Client: The target is a cupin domain-containing protein from Bacteroides sp. 51, possibly one domain of it, and the binder is a 65-residue minibinder.
Target sequence: MNEGSRIQCYRLGRGRVEHIAHAAHYRLFFLLEGKIFLKSQVAGKHLLYAKEMMMLPAGSEISCSAFDKSKFVILDCTVLRAKGNVSYMEELKEVALVYEPEKMVFPICIKLEKVLNGFFGYTMDGSCYTDSYDAVFIFLRSLYTPQELGALFAPMIRVELKVES
Starting binder, the first template: MKKKKEKIKAGDVVLELMIEMLKNLKDEEDKKILKKFLKKFLKFTKKKGEVSDKAKKKAEKYLDQ

The predicted pose of the binder on its target:
Amino acid sequence: MNEGSRIQCYRLGRGRVEHIAHAAHYRLFFLLEGKIFLKSQVAGKHLLYAKEMMMLPAGSEISCSAFDKSKFVILDCTVLRAKGNVSYMEELKEVALVYEPEKMVFPICIKLEKVLNGFFGYTMDGSCYTDSYDAVFIFLRSLYTPQELGALFAPMIRVELKVES
Amino acid sequence: MKKKKEKIKAGDVVLELMIEMLKNLKDEEDKKILKKFLKKFLKFTKKKGEVSDKAKKKAEKYLDQ
């Protein structure tokens, strides 16, 4: 069976580079402090500032170069199991079909920023957060509209739709 | 004229937001999942001193319902 989702917190000093290993699943990247240049073979190059987030592609190593002292959080987006979450993700497919993405980077709202800062200070290995994706997705549903989440998750959703067609 | 000297910890804000969400959730499965997550969060934040005793007691009281 699939593993549960993990929440991982990073601190990266100015001028340092962190290499995030590839995974078979998509992940969300949340930048809380600093300035990060993200590079991947699949998603290209993106400059993120504090309070910005984006979906990270599956199947590619990702390099994070810190222009400033930075704090960021990564959430593994594995399988949603809660019935309400599964239904909501299906609703997001309709949003993703009509969304014309010109950007991959989105702002983190104030409430989400505060929640993510509350997670900081953990080294959250996988033993701590089995099924974290369901819980965090419920939290995201409470803070964002379907349009906002559809845009954020579009890279993941579009790959799924493309395979089905 | 600003600011009383309140020491609001980051974990306190998270706990209050999670409790608010739990009160507004209608699906019992969603509630169960988020409550389990909240319990794990409380365990980790206590080790780091990221939660005030007041906020901790409030969350624990809610979870015992």
């Amino acid at each position: 069976m699939n593993e549960g989702s993990r929440i991982q917190c990073y601190r990266l000093g100015r001028g340092r580079v962190e290499h995030i290993a590839h995974a078979a699943h998509y992940r969300l990247f949340f930048l809380l402090e600093g300035k990060i240049f993200l590079k991947s073979q699949v998603a290209g190059k993106h400059l993120l500032y504090a309070k910005e987030m984006m979906m990270l592609p599956a199947g590619s190593e990702i390099s994070c170069s810190a222009f400033d002292k930075s704090k960021f959080v990564i959430l593994d987006c594995t399988v949603l199991r809660a019935k309400g979450n599964v239904s909501y993700m299906e609703e997001l497919k309709e949003v993703a079909l009509v969304y014309e993405p010109e950007k991959m980077v989105f702002p983190i709202c104030i409430k989400l920023e505060k929640v993510l800062n509350g997670f900081f200070g953990y080294t959250m290995d996988g033993s701590c957060y089995t099924d974290s994706y369901d819980a965090v997705f419920i939290f995201l549903r409470s803070l964002y509209t379907p349009q906002e989440l559809g845009a954020l998750f579009a890279p993941m959703i579009r790959v799924e739709l493309k395979v089905e067609s | 004229m600003k600011k009383k000297k309140e020491k609001i910890k980051a974990g306190d804000v998270v706990l209050e937001l999670m409790i608010e969400m739990l009160k507004n959730l209608k699906d019992e499965e969603d509630k169960k999942i988020l409550k389990k997550f909240l319990k794990k969060f409380l365990k980790f934040t206590k080790k780091k001193g990221e939660v005030s005793d007041k906020a901790k007691k409030k969350a624990e009281k809610y979870l015992d319902q």
Structures and binding changes here are computed, not measured: each change reflects how a structure prediction model scores that mutant's interface, and real binding is unknown. What is the expected binding outcome of valine 14 to alanine, in the binder's first helix?

Consultant: Likely much improved relative to the template, so the prediction carries it forward. Val14 touches the target's Val115, and Ala14 still does. Around it, the binder's Ala10 gains the target's Asn117, Met18 gains Val115 and Met21 gains Leu143. A plausible reason is that the smaller side chain lets this helix sit closer.

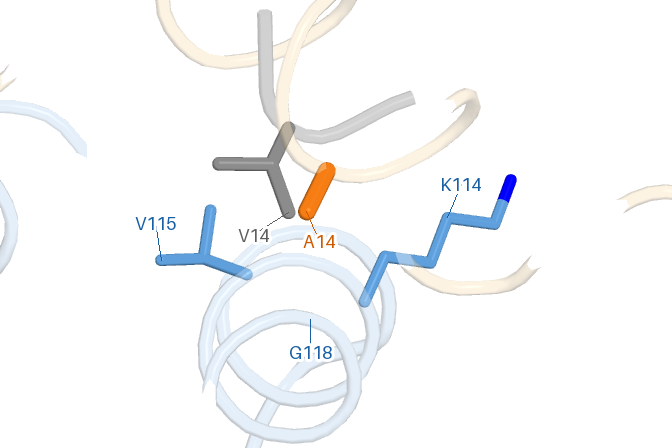
Close-up of valine 14 to alanine, with the old side chain gray, the new one orange and the target's Lys114, Val115 and Gly118 blue. The close-ups each come from a single predicted structure, whose polar contacts are dashed; the description keeps to bonds found in a majority of the models.

Client: Imagine a mutant that differs from that template only by phenylalanine 37 to leucine, in the second helix. How does its affinity compare?

Consultant: Lower predicted affinity than the template, which stays as it is. Phe37 lies against the target's Ile7, Phe119, Ser132, Ala135 and Phe139. Leu37 keeps Phe119 and Ser132 and reaches Asp131, but loses the other three. The first helix also loses contacts, from Ala10 to Asn117 and from Ala14 and Met18 to Val115. Leucine is smaller and not aromatic, so it probably fills this largely nonpolar site less well.

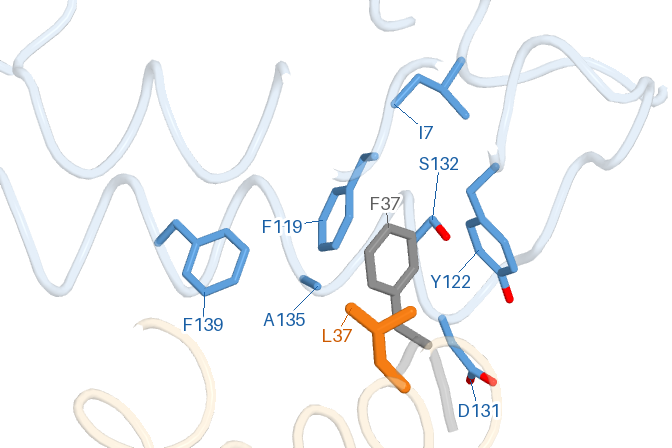
Close-up of phenylalanine 37 to leucine with the target's Ile7, Phe119, Tyr122, Asp131, Ser132, Ala135 and Phe139.

Client: Do alanine 14 to glycine and aspartate 30 to glycine together make a better or a worse binder?

Consultant: A much worse binder, by prediction; the template is kept. In it, Ala14 touches the target's Val115, while Asp30, in the second helix, touches Ile138 and forms a salt bridge with Arg141. In the mutant, neither glycine is placed with any confidence. Glycine has no side chain to carry the charge that pairs with Arg141, which may be part of the cost, but the two mutations can't be separated.

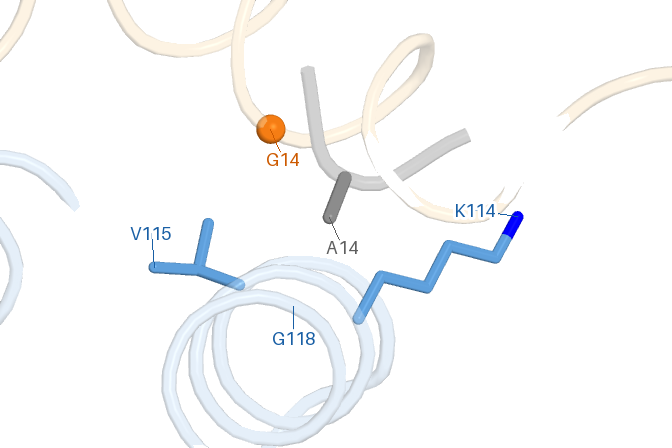
Close-up of alanine 14 to glycine with the target's Lys114, Val115 and Gly118.

Client: Would ordering phenylalanine 37 to leucine with phenylalanine 44 to tyrosine, both in the second helix, give me a better binder than the template?

Consultant: No, a worse one is predicted, and the template stands. Phe44 touches the target's Met124 and Tyr129. Tyr44 instead hydrogen-bonds to the backbone of Gly121 and to Asp125, and also touches Tyr122. Leu37 loses Ile7 and Phe139, and the first helix again gives up its contacts with Asn117 and Val115. The new polar contacts apparently don't make up for the losses.

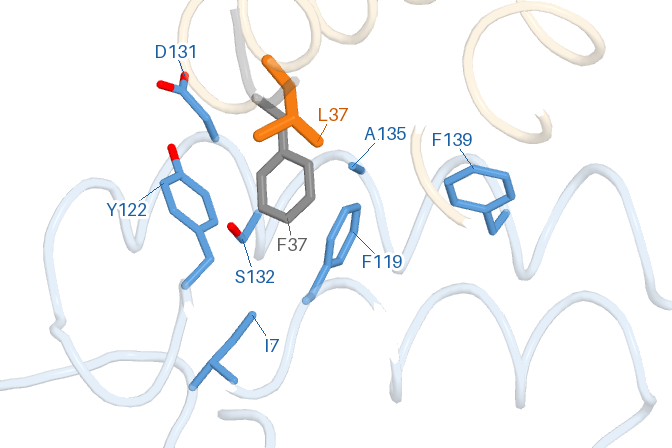
Close-up of phenylalanine 37 to leucine with the target's Ile7, Phe119, Tyr122, Asp131, Ser132, Ala135 and Phe139.

Client: What is the expected outcome of phenylalanine 44 to tyrosine alone?

Consultant: Likely comparable to the template, so nothing changes. Here Tyr44 only grazes the target's Tyr122 and Tyr129, and the hydrogen bonds modelled in the double mutant are absent. Both side chains are large and aromatic, which may be why the swap matters little. With this mutation neutral alone, leucine 37 is the likelier source of the double mutant's predicted loss.

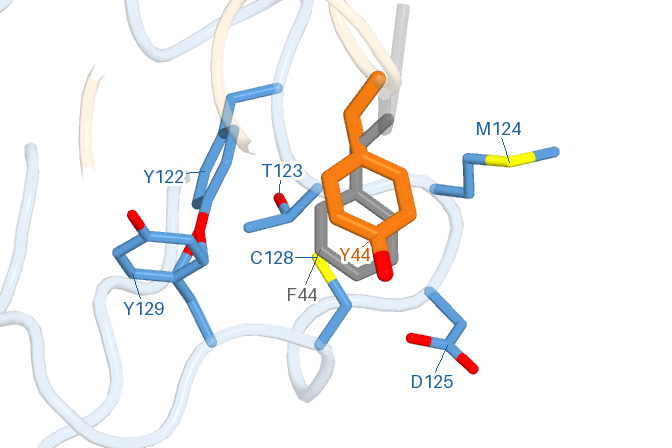
Close-up of phenylalanine 44 to tyrosine with the target's Tyr122, Thr123, Met124, Asp125, Cys128 and Tyr129.

Client: Imagine valine 13 to aspartate, in the first helix, with aspartate 64 to alanine, in the third. How does the affinity compare?

Consultant: Higher predicted affinity, so both mutations join the template. Val13 touches the target's Lys114, and so does Asp13, now with a charge opposite to the lysine's, which plausibly helps. Residue 64 has no steady target contact before or after. The whole pose shifts: Leu17 gains Phe139, Glu20 gains a salt bridge with Lys111 and Met21 gains Ser142, while Ala14 and Met18 lose Val115. The gain can't be assigned to either mutation alone.

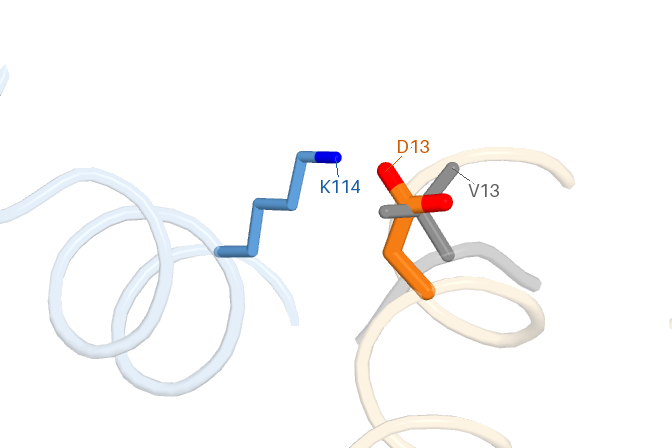
Close-up of valine 13 to aspartate with the target's Lys114.

Client: Do alanine 14 to leucine and leucine 34 to lysine, the latter in the second helix, make this a better or a worse binder?

Consultant: A much worse binder is predicted, and the template is unchanged. Ala14 now only brushes the target's Lys114 and Gly118, while Leu34 sits on Ile138 and Phe139. Neither replacement is placed confidently. Lysine would bring a charge to a nonpolar patch, a likely problem, but the bulkier Leu14 could contribute too.

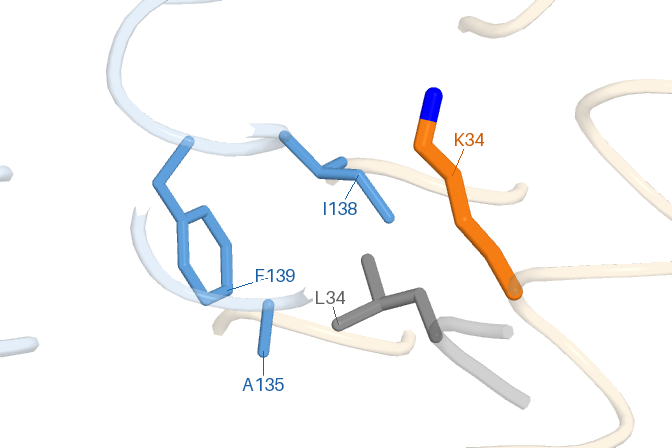
Close-up of leucine 34 to lysine with the target's Ala135, Ile138 and Phe139.

Client: Would ordering alanine 14 to asparagine with aspartate 27 to asparagine, in the loop between the first two helices, give me a better binder?

Consultant: No, a much worse one, by prediction; the template stays. Asn14 gains a hydrogen bond to the backbone of the target's Val115 and touches Gly118. Asp27 goes from grazing Gly84 to no steady contact. Meanwhile Asp13 loses Lys114, and Leu17 and Met18 both lose Phe139. Perhaps the larger, polar Asn14 disturbs its neighbors, though the pair can't be untangled.

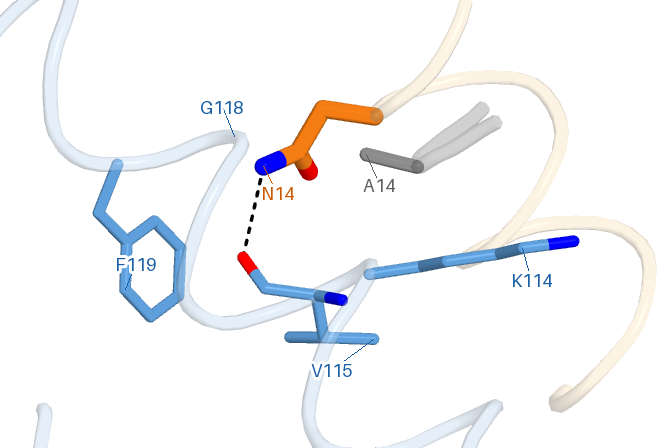
Close-up of alanine 14 to asparagine with the target's Lys114, Val115, Gly118 and Phe119.

Client: What is the expected outcome of leucine 17 to valine with methionine 18 to threonine, both in the first helix?

Consultant: Likely improved relative to the template, so both are carried forward. Leu17 touches the target's Lys111, Lys114, Val115 and Phe139; Val17 keeps all but Phe139. Met18 touches Phe119 and Phe139; Thr18 keeps only Phe139. In the second helix, Leu34 gains Ala135. The contacts mostly shrink, so they don't explain the gain, nor which mutation brings it.

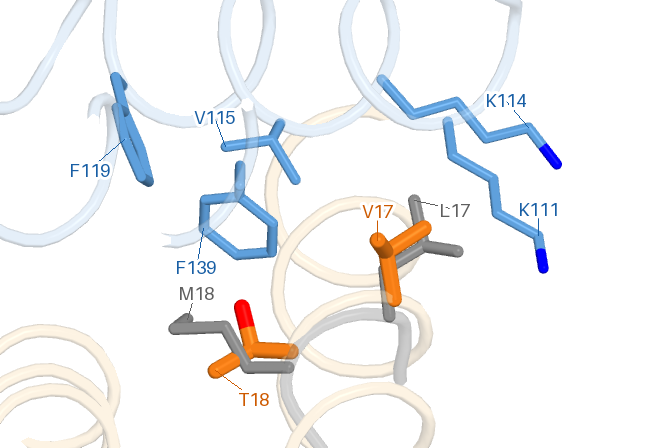
Close-up of leucine 17 to valine and methionine 18 to threonine with the target's Lys111, Lys114, Val115, Phe119 and Phe139.

Client: Imagine threonine 18 to glutamine with methionine 21 to tyrosine, again in the first helix. How does the affinity compare?

Consultant: Much lower predicted affinity; the template holds. Thr18 touches the target's Phe139, which Gln18 only grazes along with Val115. Met21 touches Phe139, Ser142 and Leu143. Tyr21 gives up Leu143 but hydrogen-bonds to Ser142 and to the backbone of Ile138. Elsewhere Val17 loses Lys111, Glu20 loses its salt bridge with Lys111, and Leu25 loses Ile138. Two larger, more polar side chains probably fit poorly here, with the blame unassigned.

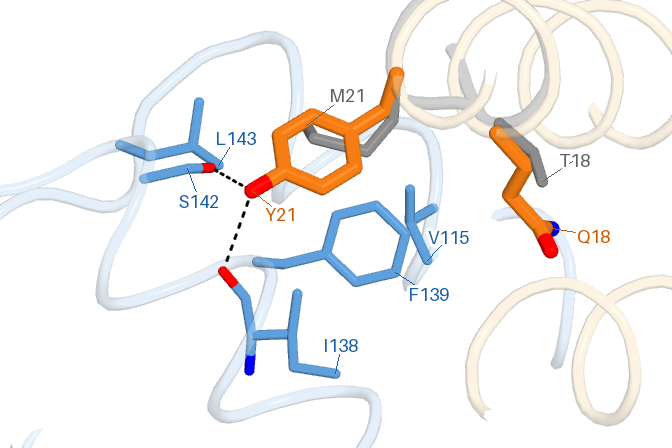
Close-up of threonine 18 to glutamine and methionine 21 to tyrosine with the target's Val115, Ile138, Phe139, Ser142 and Leu143.

Client: Do glutamate 16 to leucine, in the first helix, and phenylalanine 37 to leucine make a better or a worse binder?

Consultant: Neither; it is predicted to stay comparable, and the template is kept. Residue 16 has no steady target contact either way. Phe37 now touches the target's Phe119, Tyr122, Asp131, Ser132 and Ala135, and Leu37 keeps only Phe119 and Asp131. Leucine 37 looked costly in the earlier template, so its effect seems to depend on the surroundings, unless leucine 16 offsets it.

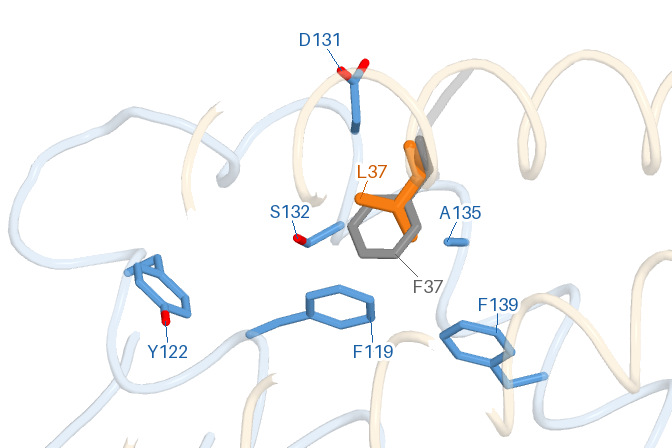
Close-up of phenylalanine 37 to leucine with the target's Phe119, Tyr122, Asp131, Ser132, Ala135 and Phe139.

Client: Would ordering threonine 18 to isoleucine with phenylalanine 37 to leucine give me a better binder?

Consultant: No, an equivalent one is predicted, so the template remains. Ile18 only grazes the target's Phe119 and Phe139, and Leu37 keeps just Phe119. The contacts thin out without a predicted penalty, and they don't show why.

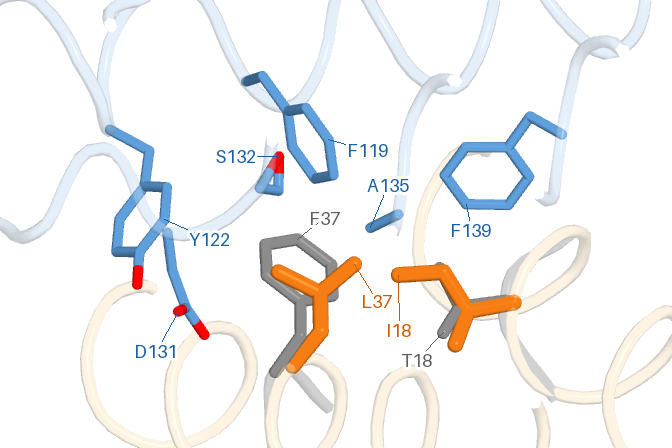
Close-up of threonine 18 to isoleucine and phenylalanine 37 to leucine with the target's Phe119, Tyr122, Asp131, Ser132, Ala135 and Phe139.

Client: What is the expected outcome of valine 17 to threonine with leucine 34 to tyrosine?

Consultant: Likely much impaired, and the template stays. Thr17 keeps the target's Lys111 and Val115 but loses Lys114. Tyr34 keeps Leu34's contacts with Ala135, Ile138 and Phe139, and adds a hydrogen bond to the backbone of Phe139. Yet Leu25 loses Ile138, Phe37 loses Asp131 and Phe44 loses Gly121. The bulkier tyrosine may push the neighboring contacts out of place, but threonine 17 can't be excluded.

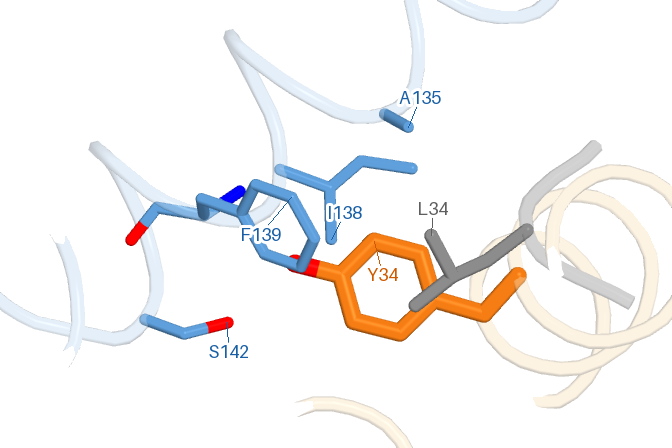
Close-up of leucine 34 to tyrosine with the target's Ala135, Ile138, Phe139 and Ser142.

Client: Imagine glutamate 29 to aspartate with leucine 34 to phenylalanine, both in the second helix. How does the affinity compare?

Consultant: Lower predicted affinity; the template is kept. Glu29 has no steady target contact, and Asp29 merely grazes Lys83. Phe34 keeps all three of Leu34's contacts, but Met21 loses Ser142 and Phe37 loses Tyr122 and Asp131. Phenylalanine's extra bulk is a plausible cause, though not an isolated one.

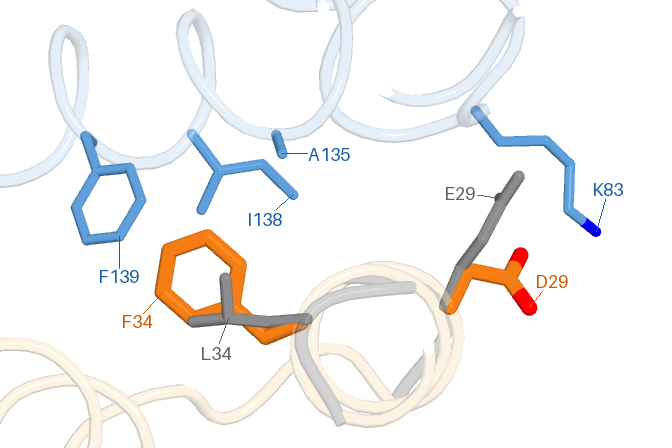
Close-up of glutamate 29 to aspartate and leucine 34 to phenylalanine with the target's Lys83, Ala135, Ile138 and Phe139.

Client: Do valine 17 to methionine and leucine 25 to valine, the latter in the loop after the first helix, make a better or a worse binder?

Consultant: A worse binder, by prediction, so the template stands. Met17 keeps the target's Lys111, Lys114 and Val115. Val25 only grazes Ile138, which Leu25 touches firmly, and Thr18 loses Phe139. The shorter valine 25 may reach Ile138 less well, but methionine 17 could also matter.

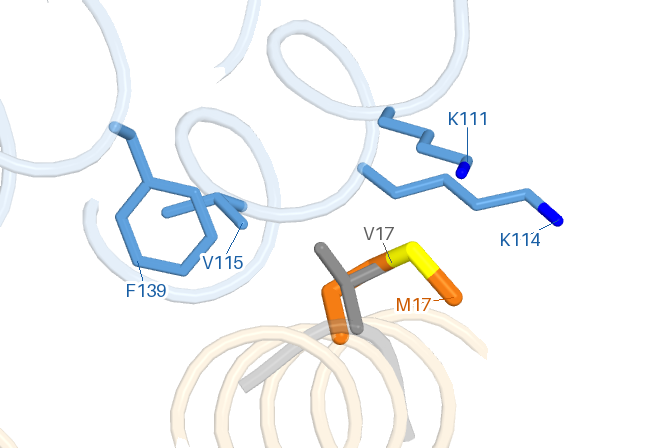
Close-up of valine 17 to methionine with the target's Lys111, Lys114, Val115 and Phe139.

Client: Would ordering phenylalanine 41 to leucine, in the second helix, give me a better binder?

Consultant: No, an equivalent one is predicted, and the template is unchanged. Phe41 lies on the target's Gly118, Phe119 and Tyr122, which Leu41 only grazes. Phe37 gains Val115 but loses Tyr122, and Thr18 loses Phe139. Leucine is still nonpolar, which may be enough here.

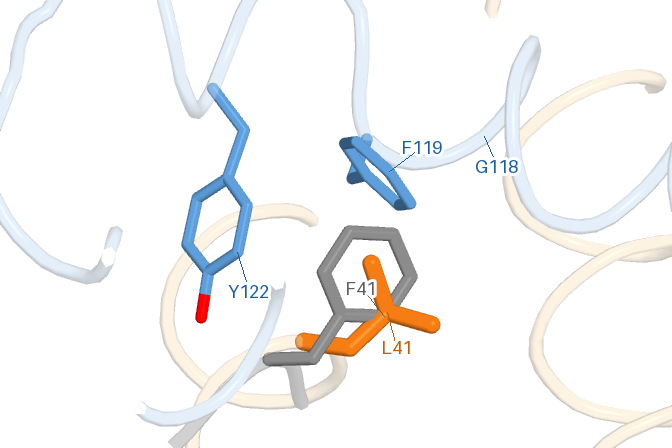
Close-up of phenylalanine 41 to leucine with the target's Gly118, Phe119 and Tyr122.

Client: Which design is best overall, then?

Consultant: The template as it now stands, predicted to be far better than the starting binder. It carries aspartate 13, alanine 14, valine 17, threonine 18 and alanine 64.
Final binder sequence: MKKKKEKIKAGDDALEVTIEMLKNLKDEEDKKILKKFLKKFLKFTKKKGEVSDKAKKKAEKYLAQ

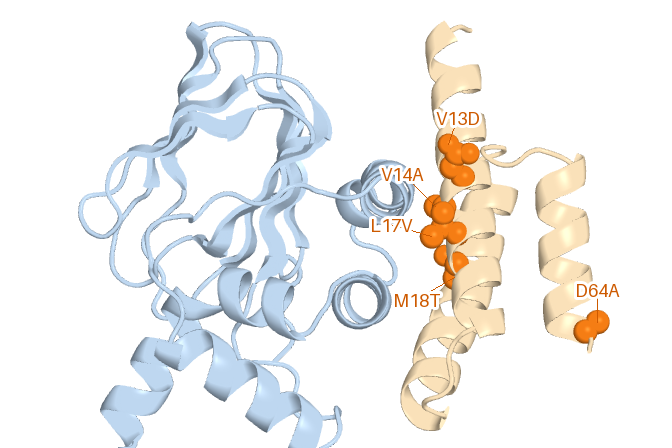
The whole final complex, with the target pale blue, the binder pale orange and the side chains that differ from the start as orange spheres.

Client: What does this target want from a binder?

Consultant: The predictions favor two helices with a mostly nonpolar face and charges at chosen points. In the first helix, they favor a small alanine at 14: it beats valine directly, and glycine, leucine and asparagine all appear in much worse pairs. Aspartate 13 suits the target's Lys114, and Glu20 pairs with Lys111. Valine 17 and threonine 18 arrive together in an improved mutant, so their separate merits are unknown. Met21 covers Phe139, Ser142 and Leu143; its one replacement, tyrosine, comes in a much worse pair.

In the loop, Leu25 meets Ile138. In the second helix, Leu34 rests on Ala135, Ile138 and Phe139, and the predictions give no support for lysine, tyrosine or phenylalanine there, though each was paired with another mutation. Asp30 pairs with Arg141, and Lys40 with Asp131. Positions 37, 41 and 44 favor large nonpolar or aromatic side chains, with some tolerance: leucine at 41 and tyrosine at 44 look neutral, while leucine at 37 is costly in one template but not clearly in a later one.

What to avoid, on these predictions, is bulk at 14, a positive charge at 34, and trusting a new hydrogen bond by itself: several mutants gain one and are still predicted to bind worse.